The binder covers a surface of a Bacteroidota SET domain protein-lysine N-methyltransferase where loops, strands and short helices meet, mixing aromatic rings with polar and charged groups. Every structure here is computed and every binding outcome is inferred from those models, with nothing measured.

Target: MVILPFLEIAQSPIHGRGVFATEDIEEGTLIEFSPLIILPSSERGILQSSKLYDYYFEWSESQIAVGLGYLSIYNHASPANCYWERLEDKQAMRVISQSFISMGEELTIDYMTGDKALEKLWFDAKKK

Starting binder: DDDLADIFSKGDAEKIKAFAESMKELADELEEENGDEDATYLAQNYVIDQFLEAAKNNDYEFAKALYDILAEVFSESAGQRFLRRFAKR

Predicted starting complex, target first:
């Protein structure tokens, strides 16, 4: 588990809490590499009936996950300055900057694009 | 007119919005009548779950329309909650 030491969690004008840069961050920087707690999908109802409704991930057909670190705190923006990547063999996710981020800016992920970082990486891997 | 799945598949924005409004109205009544402080949050969860099912085939233009409805009927925060579930599915 590795988290860039230039981050803080604060109230966000977008939604709830967000992740903010406390120093300038160059494009292509590893923001965090954090594990997830993997659960069988039969436990989805438990998470859905709690505040974890907003934080858990679908992981596979039979699995859900609760992210550690700041994985579930990043807010949406379009365009976004970060993307995330699932590492299924490591039960982890990475967050990586895709543009320069000035000190004080919020780190964001684009939740709505058809070219989400995970979907884009999947397309690149299949190259057909 | 039809079930929710049919209304969503046709993209009938007025009927979709009316569904969300009816759930918000019910939540407002439960909070006022019973002091149920969680009613709005749970109503949003229910609406979000229906919207996620409707958008399960990765129709991003339709998902954006559903986001706009949630933001209008409930709040920008409710729209953000839908996006977080959509992205984490």
């Amino acid at each position: 588990m590795v988290i860039l030491p230039f981050l803080e969690i604060a109230q966000s004008p977008i939604h709830g809490r967000g992740v903010f840069a406390t120093e300038d961050i160059e494009e292509g920087t590893l923001i965090e590499f954090s594990p997830l707690i993997i659960l069988p999908s039969s436990e989805r109802g438990i998470l859905q009936s709690s505040k974890l409704y907003d934080y858990y991930f679908e992981w596979s057909e039979s699995q859900i996950a609760v992210g550690l670190g700041y994985l579930s705190i990043y807010n949406h923006a379009s365009p976004a300055n970060c993307y995330w990547e699932r590492l299924e063999d490591k039960q982890a996710m990475r967050v990586i900057s895709q543009s320069f981020i000035s000190m004080g800016e919020e780190l964001t992920i684009d939740y709505m694009t058809g070219d989400k970082a995970l979907e884009k990486l999947w397309f690149d891997a299949k190259k057909k | 007119d039809d079930d929710l799945a049919d209304i969503f598949s046709k993209g009938d924005a007025e009927k979709i919005k009316a569904f969300a409004e009816s759930m918000k109205e019910l939540a407002d009544e439960l909070e006022e009548e019973n002091g149920d402080e969680d009613a709005t949050y749970l109503a949003q969860n229910y609406v979000i779950d229906q919207f996620l099912e409707a958008a399960k085939n990765n129709d991003y233009e339709f998902a954006k329309a559903l986001y706009d409805i949630l933001a209008e009927v409930f709040s920008e925060s409710a729209g953000q909650r839908f996006l977080r579930r959509f992205a984490k599915r």

The starting design is the first running best. Changed residues always belong to the binder, and the partners they touch belong to the target.

## Variant 1: N58L + R84M

Asn58, in a loop, has no steady partner. Arg84, on helix 5, hydrogen-bonds to Asn75 and the Ser72 backbone and lies against Tyr111. Predicted binding hardly moves, so the starting design stays. Leu58 grazes Trp122, while Met84 keeps only Tyr111. A long, flexible chain seems tolerable here even without hydrogen bonds.

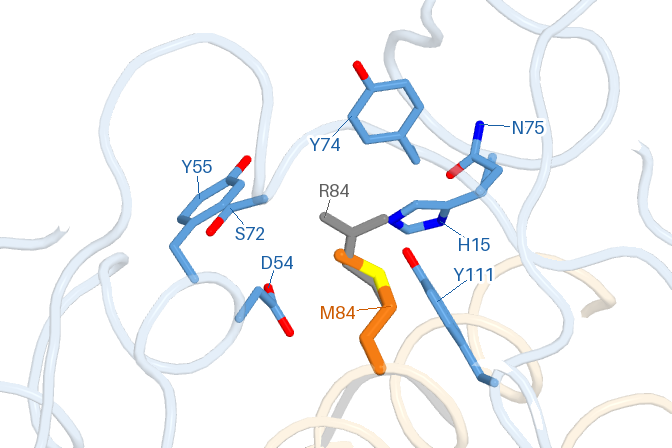
R84M near Ser72, Asn75 and Tyr111, with the old side chain gray, the new one orange and target residues blue. These views use one predicted model apiece and draw its polar contacts as dashes; the discussion ignores those that don't recur across predictions.

## Variant 2: N58R + R81P + L83V + R84Y

Besides Asn58 and Arg84, this changes helix 5's Arg81, salt-bridged to Asp54, and Leu83, which rests on His76, Tyr111 and Met112. The set is expected to hurt badly, and no reliable pose emerges. Proline removes the salt bridge and may distort the helix, though blame cannot be assigned.

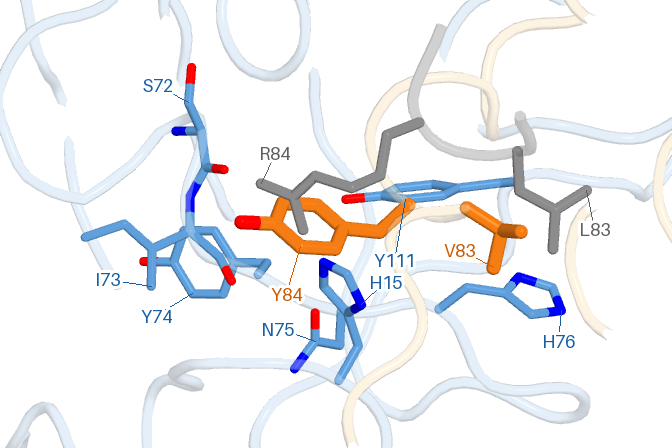
R84Y and L83V near Asn75, His76 and Tyr111, laid onto the earlier pose.

## Variant 3: Y41E + R84L

Tyr41, on helix 3, leans on Lys51 and hydrogen-bonds to Asp54, while Arg84 reaches Ser72, Asn75 and Tyr111. This pair is expected to hurt greatly, leaving the binder's placement uncertain. Glutamate could repel Asp54, and branched leucine may fit less well than methionine.

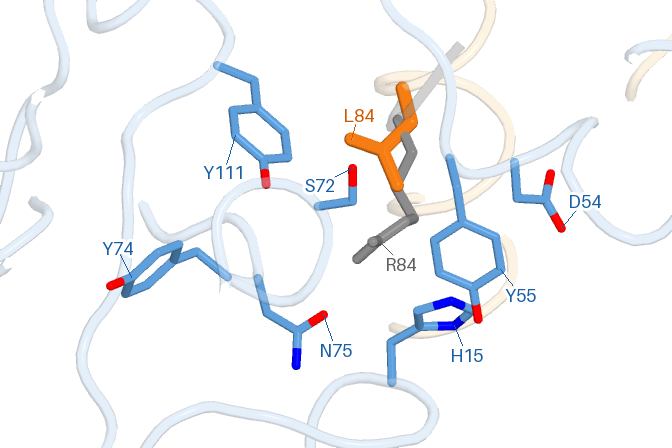
R84L near Ser72, Asn75 and Tyr111.

## Variant 4: K56G + F86L

Both sit in loops, Lys56 without a steady partner and Phe86 just brushing Tyr111. Together they are expected to help, giving a new running best. Leu86 settles against Tyr111, and the binder's Tyr60 gains Tyr111 and a hydrogen bond to Ser78. Leucine may fit more snugly, or glycine, which makes no steady contact, may ease its loop.

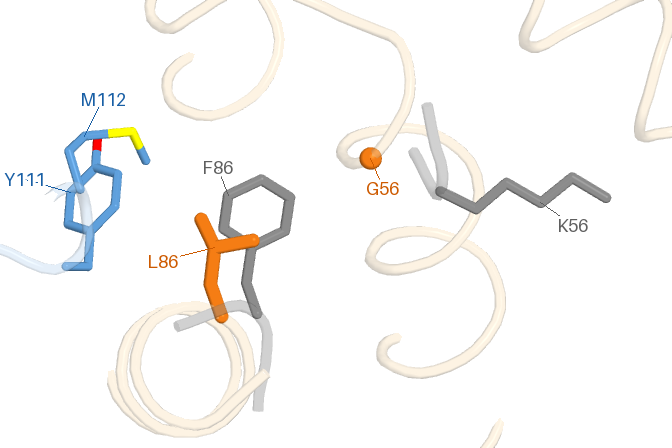
F86L and K56G, with target Tyr111 and Met112.

## Variant 5: Y41R + Y60K + R85K + K88P

Tyr41 touches Lys51 and Asp54; Tyr60, on helix 4, meets Ser78, Tyr111, Met112 and Trp122. Arg85, on helix 5, lies on Tyr53 and Tyr56. Lys88, in the tail, contacts Tyr55 through Glu58, Ser72, Trp84 and Arg86. The expected effect is neutral, and the running best stands.

In a shifted pose, Arg41 salt-bridges Asp54, Lys60 bonds to the Tyr111 backbone, Lys85 pairs backbones with Glu58, and Pro88 rests on Trp84 and Met93. Gains and losses may cancel.

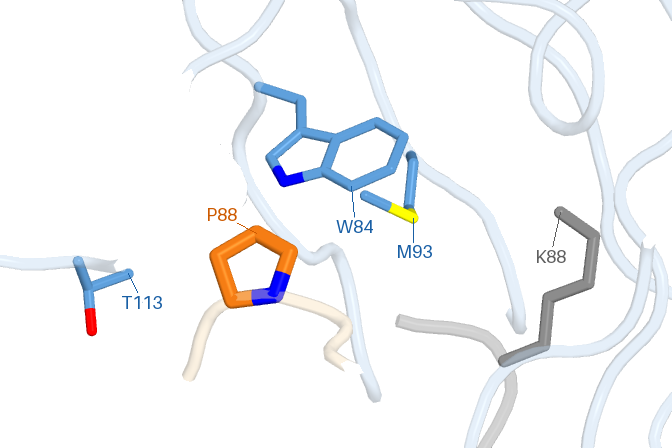
K88P near Trp84 and Met93, with the old binder laid onto the new pose.

## Variant 6: Q80N + R85V

On helix 5, Gln80 touches Ile14 and His15, and Arg85 lies on Tyr53 and Tyr56, bonding to the latter's backbone. Shortening both is expected to hurt. Asn80 loses Ile14, and Val85 touches Tyr53 and Asp54 but gives up Tyr56, suggesting that reach matters.

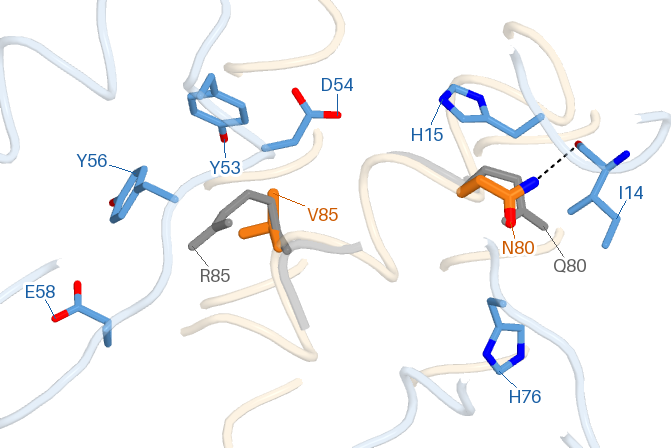
R85V and Q80N near Ile14, His15, Tyr53 and Tyr56.

## Variant 7: N58Y + R81S

Asn58 skims Leu121 and Trp122, while Arg81 lies on Tyr53 and salt-bridges Asp54. The variant is expected to hurt severely and yields no trustworthy pose. Losing the charge pair is a plausible cause, although Tyr58 could contribute.

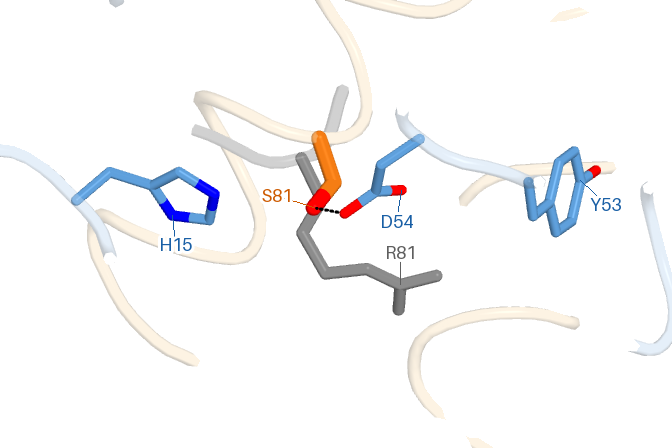
R81S near His15, Tyr53 and Asp54.

## Variant 8: D59K + R84K

Asp59, on helix 4, only grazes Trp122. Arg84 now hydrogen-bonds to Asn75 and the Ser72 and Ile73 backbones, and touches His76. These changes are expected to help and are carried forward.

The pose shifts, with Lys84 bonding to Asn75 and lying on Tyr111. Its slimmer tip may suit this polar niche. Lys59 has no steady partner, but the added positive charge could favor this acidic target.

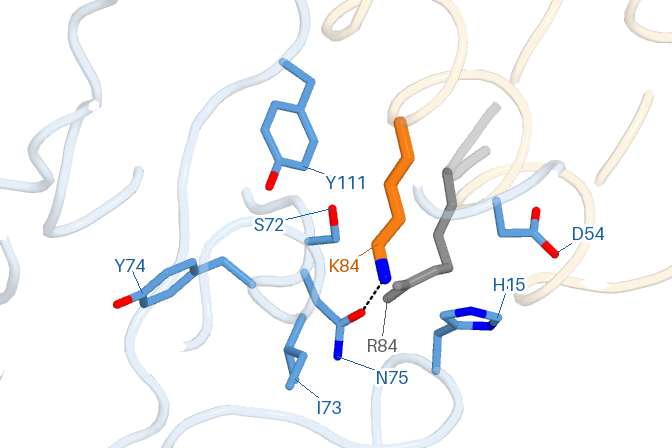
R84K near Ser72, Ile73, Asn75 and Tyr111.

## Variant 9: D38Y + L86K

Asp38, on helix 3, lightly touches Lys51, and Leu86 now only brushes Tyr111. Replacing them is expected to hurt a great deal. Neither new residue finds a steady partner, and the binder's Ala87 loses its backbone bond to Arg86. Such slight original contacts do not readily explain so large a loss.

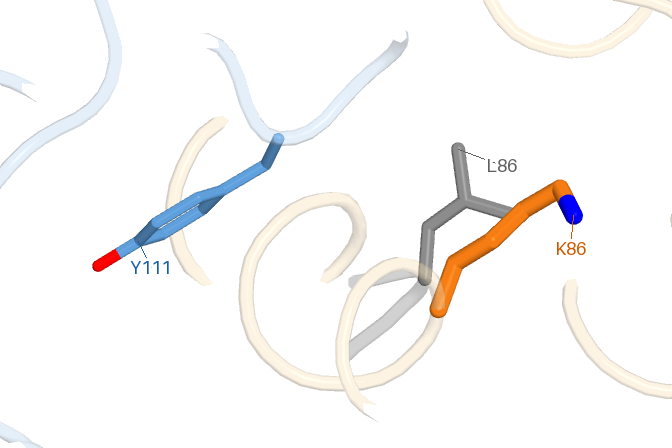
L86K beside Tyr111.

## Variant 10: L52F + L83F + R85K + K88F

Leu52, on helix 3, has no steady partner, and Leu83 rests on His76, Tyr111 and Met112. Arg85 holds Tyr53 and Tyr56, while Lys88 contacts Tyr55 through Glu58, Ser72 and Arg86. The combination is expected to help and becomes the running best.

In the shifted pose, Phe52 meets Glu58, Phe83 keeps leucine's partners, and Phe88 moves onto Tyr111, Met112 and Asp115. Lys85 hydrogen-bonds to Tyr56 and the Tyr53 backbone, and takes over the backbone pairing with Glu58. The binder's Tyr67 also gains His76. The rings probably cover the Tyr111 and Met112 patch more fully, though no single change can be credited.

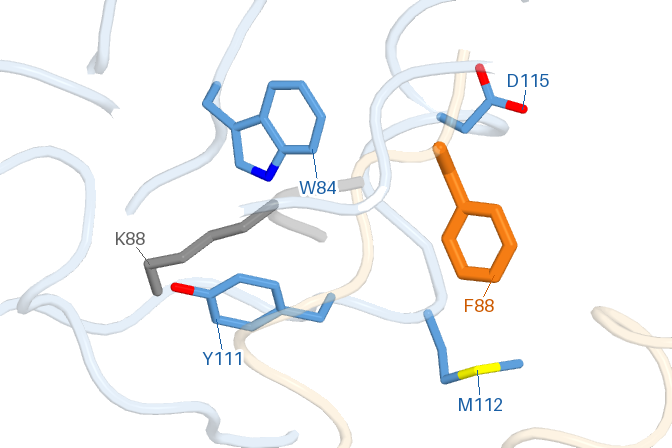
K88F near Tyr111, Met112 and Asp115, with the old binder laid onto the new pose.

## Variant 11: F52R + Y67W + S77Y + K85V

Phe52 touches Glu58, helix 4's Tyr67 touches His76, and helix 5's Ser77 hydrogen-bonds to His15. Lys85 links Tyr53, Tyr56 and Glu58. Changing them all is expected to hurt badly, and the model cannot place the binder with confidence. Valine lacks lysine's bonding tip, and the larger rings may crowd the histidines.

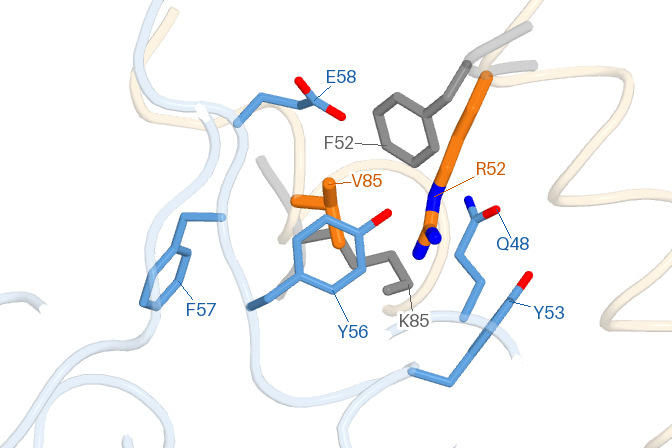
K85V and F52R near Tyr53, Tyr56 and Glu58.

## Variant 12: E29R + T40V + S77E + F83L

Glu29 and Thr40, on helices 2 and 3, make no steady contact. Ser77 bonds to His15, and Phe83 covers His76, Tyr111 and Met112. The result is expected to hurt substantially. Arg29 and Val40 remain unengaged and Glu77 keeps His15, but the pose shifts and Leu83 loses Tyr111, making the smaller side chain a suspect.

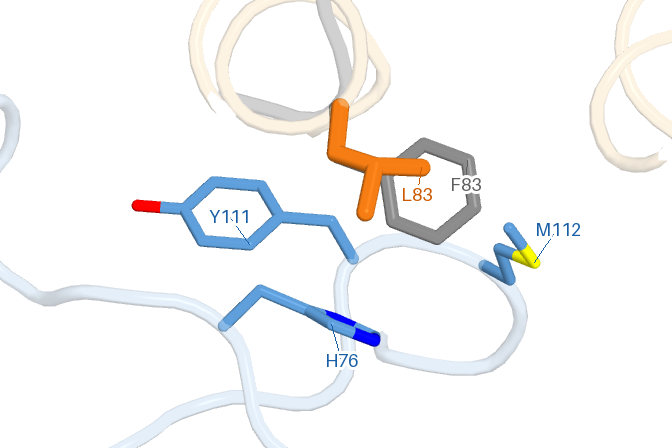
F83L near His76, Tyr111 and Met112.

## Variant 13: D49E + F88K

Asp49, on helix 3, hydrogen-bonds to Gln48 and Tyr53, while Phe88 lies on Tyr111, Met112 and Asp115. This pair is expected to hurt heavily. As the pose shifts, Glu49 loses Gln48 and Lys88 returns to the stretch from Tyr55 to Glu58. Uncovering the Tyr111 patch may be costly, as may lengthening the acid.

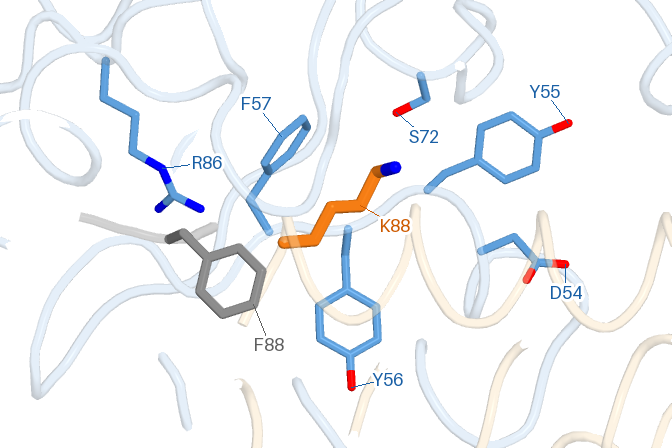
F88K near Tyr55, Tyr56, Phe57 and Ser72, with the old binder laid onto the new pose.

## Variant 14: I48V + F83L

Ile48, on helix 3, makes only glancing contact with Tyr53; Phe83 covers His76, Tyr111 and Met112. Trimming both is expected to hurt markedly. Each keeps its partners, but the binder's Ala63 leaves Met112 and its Tyr67 leaves His76, as in variant 12. The ring at 83 may therefore help seat helix 4.

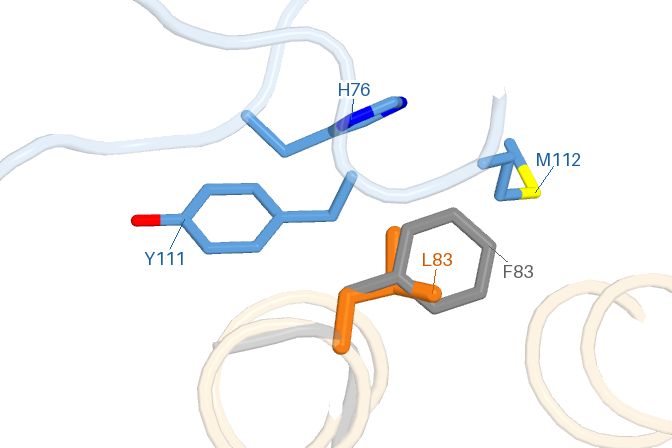
F83L with His76, Tyr111 and Met112.

## Variant 15: S77R + K85P

Ser77 bonds to His15, and Lys85 to Tyr53, Tyr56 and Glu58. These changes are expected to hurt by a wide margin. The pose shifts, with Arg77 still holding His15. Pro85 touches Tyr56 and keeps the Glu58 backbone pairing but loses Tyr53, suggesting that the pairing alone is insufficient.

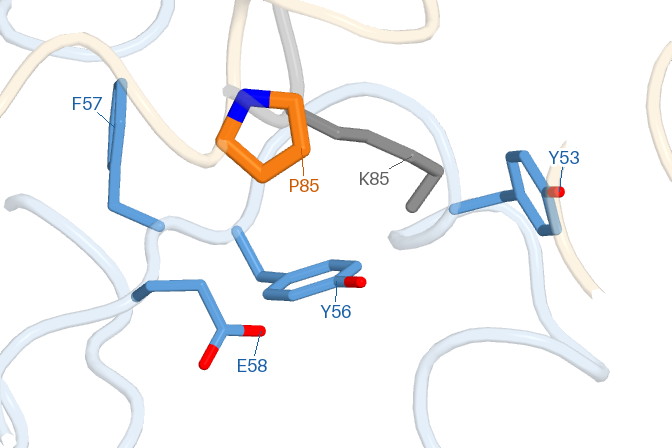
K85P near Tyr53, Tyr56 and Glu58.

## Variant 16: N45V + D49Y

On helix 3, Asn45 lies against Tyr53 and bonds to it through the backbone, while Asp49 bonds to Gln48 and Tyr53. Swapping them is expected to hurt severely, with no dependable pose found. Branched valine and bulky tyrosine may disrupt the close polar fit around Tyr53.

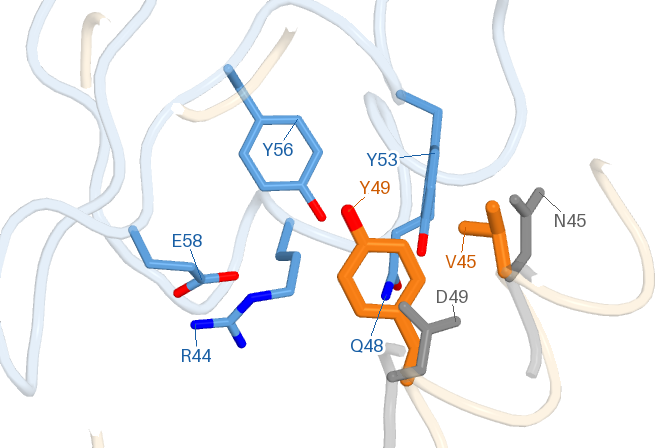
D49Y and N45V near Gln48 and Tyr53, laid onto the earlier pose.

## The overall best

Variant 10 is the best design, carrying K56G + F86L, D59K + R84K and L52F + L83F + R85K + K88F. Its interface is confidently modelled, and its predicted binding is far better than the starting design's.

Final binder: DDDLADIFSKGDAEKIKAFAESMKELADELEEENGDEDATYLAQNYVIDQFFEAAGNNKYEFAKALYDILAEVFSESAGQRFFKKLAFR

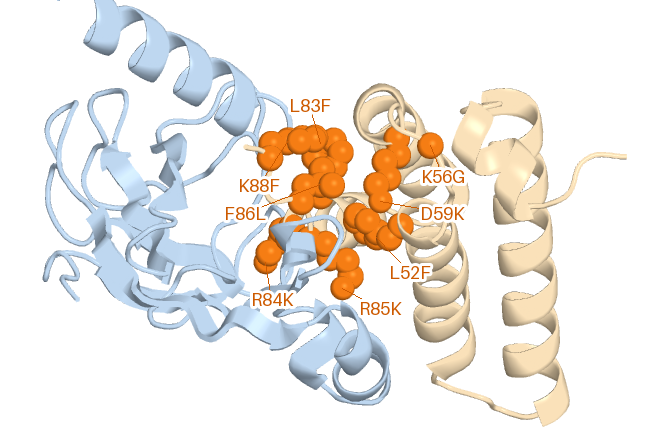
The final complex, with the target pale blue, the binder pale orange and side chains that differ from the start as orange spheres.

## What this target wants

Binder helices 3 and 5 and the tail carry most of the interface, supported by Ala63 and Tyr67 on helix 4. Since changes always came in groups, preferences at single positions remain inferences.

The predictions favor phenylalanine at binder positions 83 and 88, over the target's Tyr111 and Met112. They favor long, mostly positive side chains along helix 5: arginine at 81 for Asp54, lysine at 84 for Asn75, and lysine at 85 for Tyr53 and Tyr56. Gln80 supplies reach toward the target's Ile14 and His15. On helix 3, they favor compact, polar Asn45 and Asp49 around the target's Tyr53, with a hydrogen-bond donor at 41 facing Asp54.

The models argue against an acid at 41, losing arginine at 81, leucine or tyrosine at 84, valine or proline at 85, and giving up the rings at 83 and 88 once both are in place.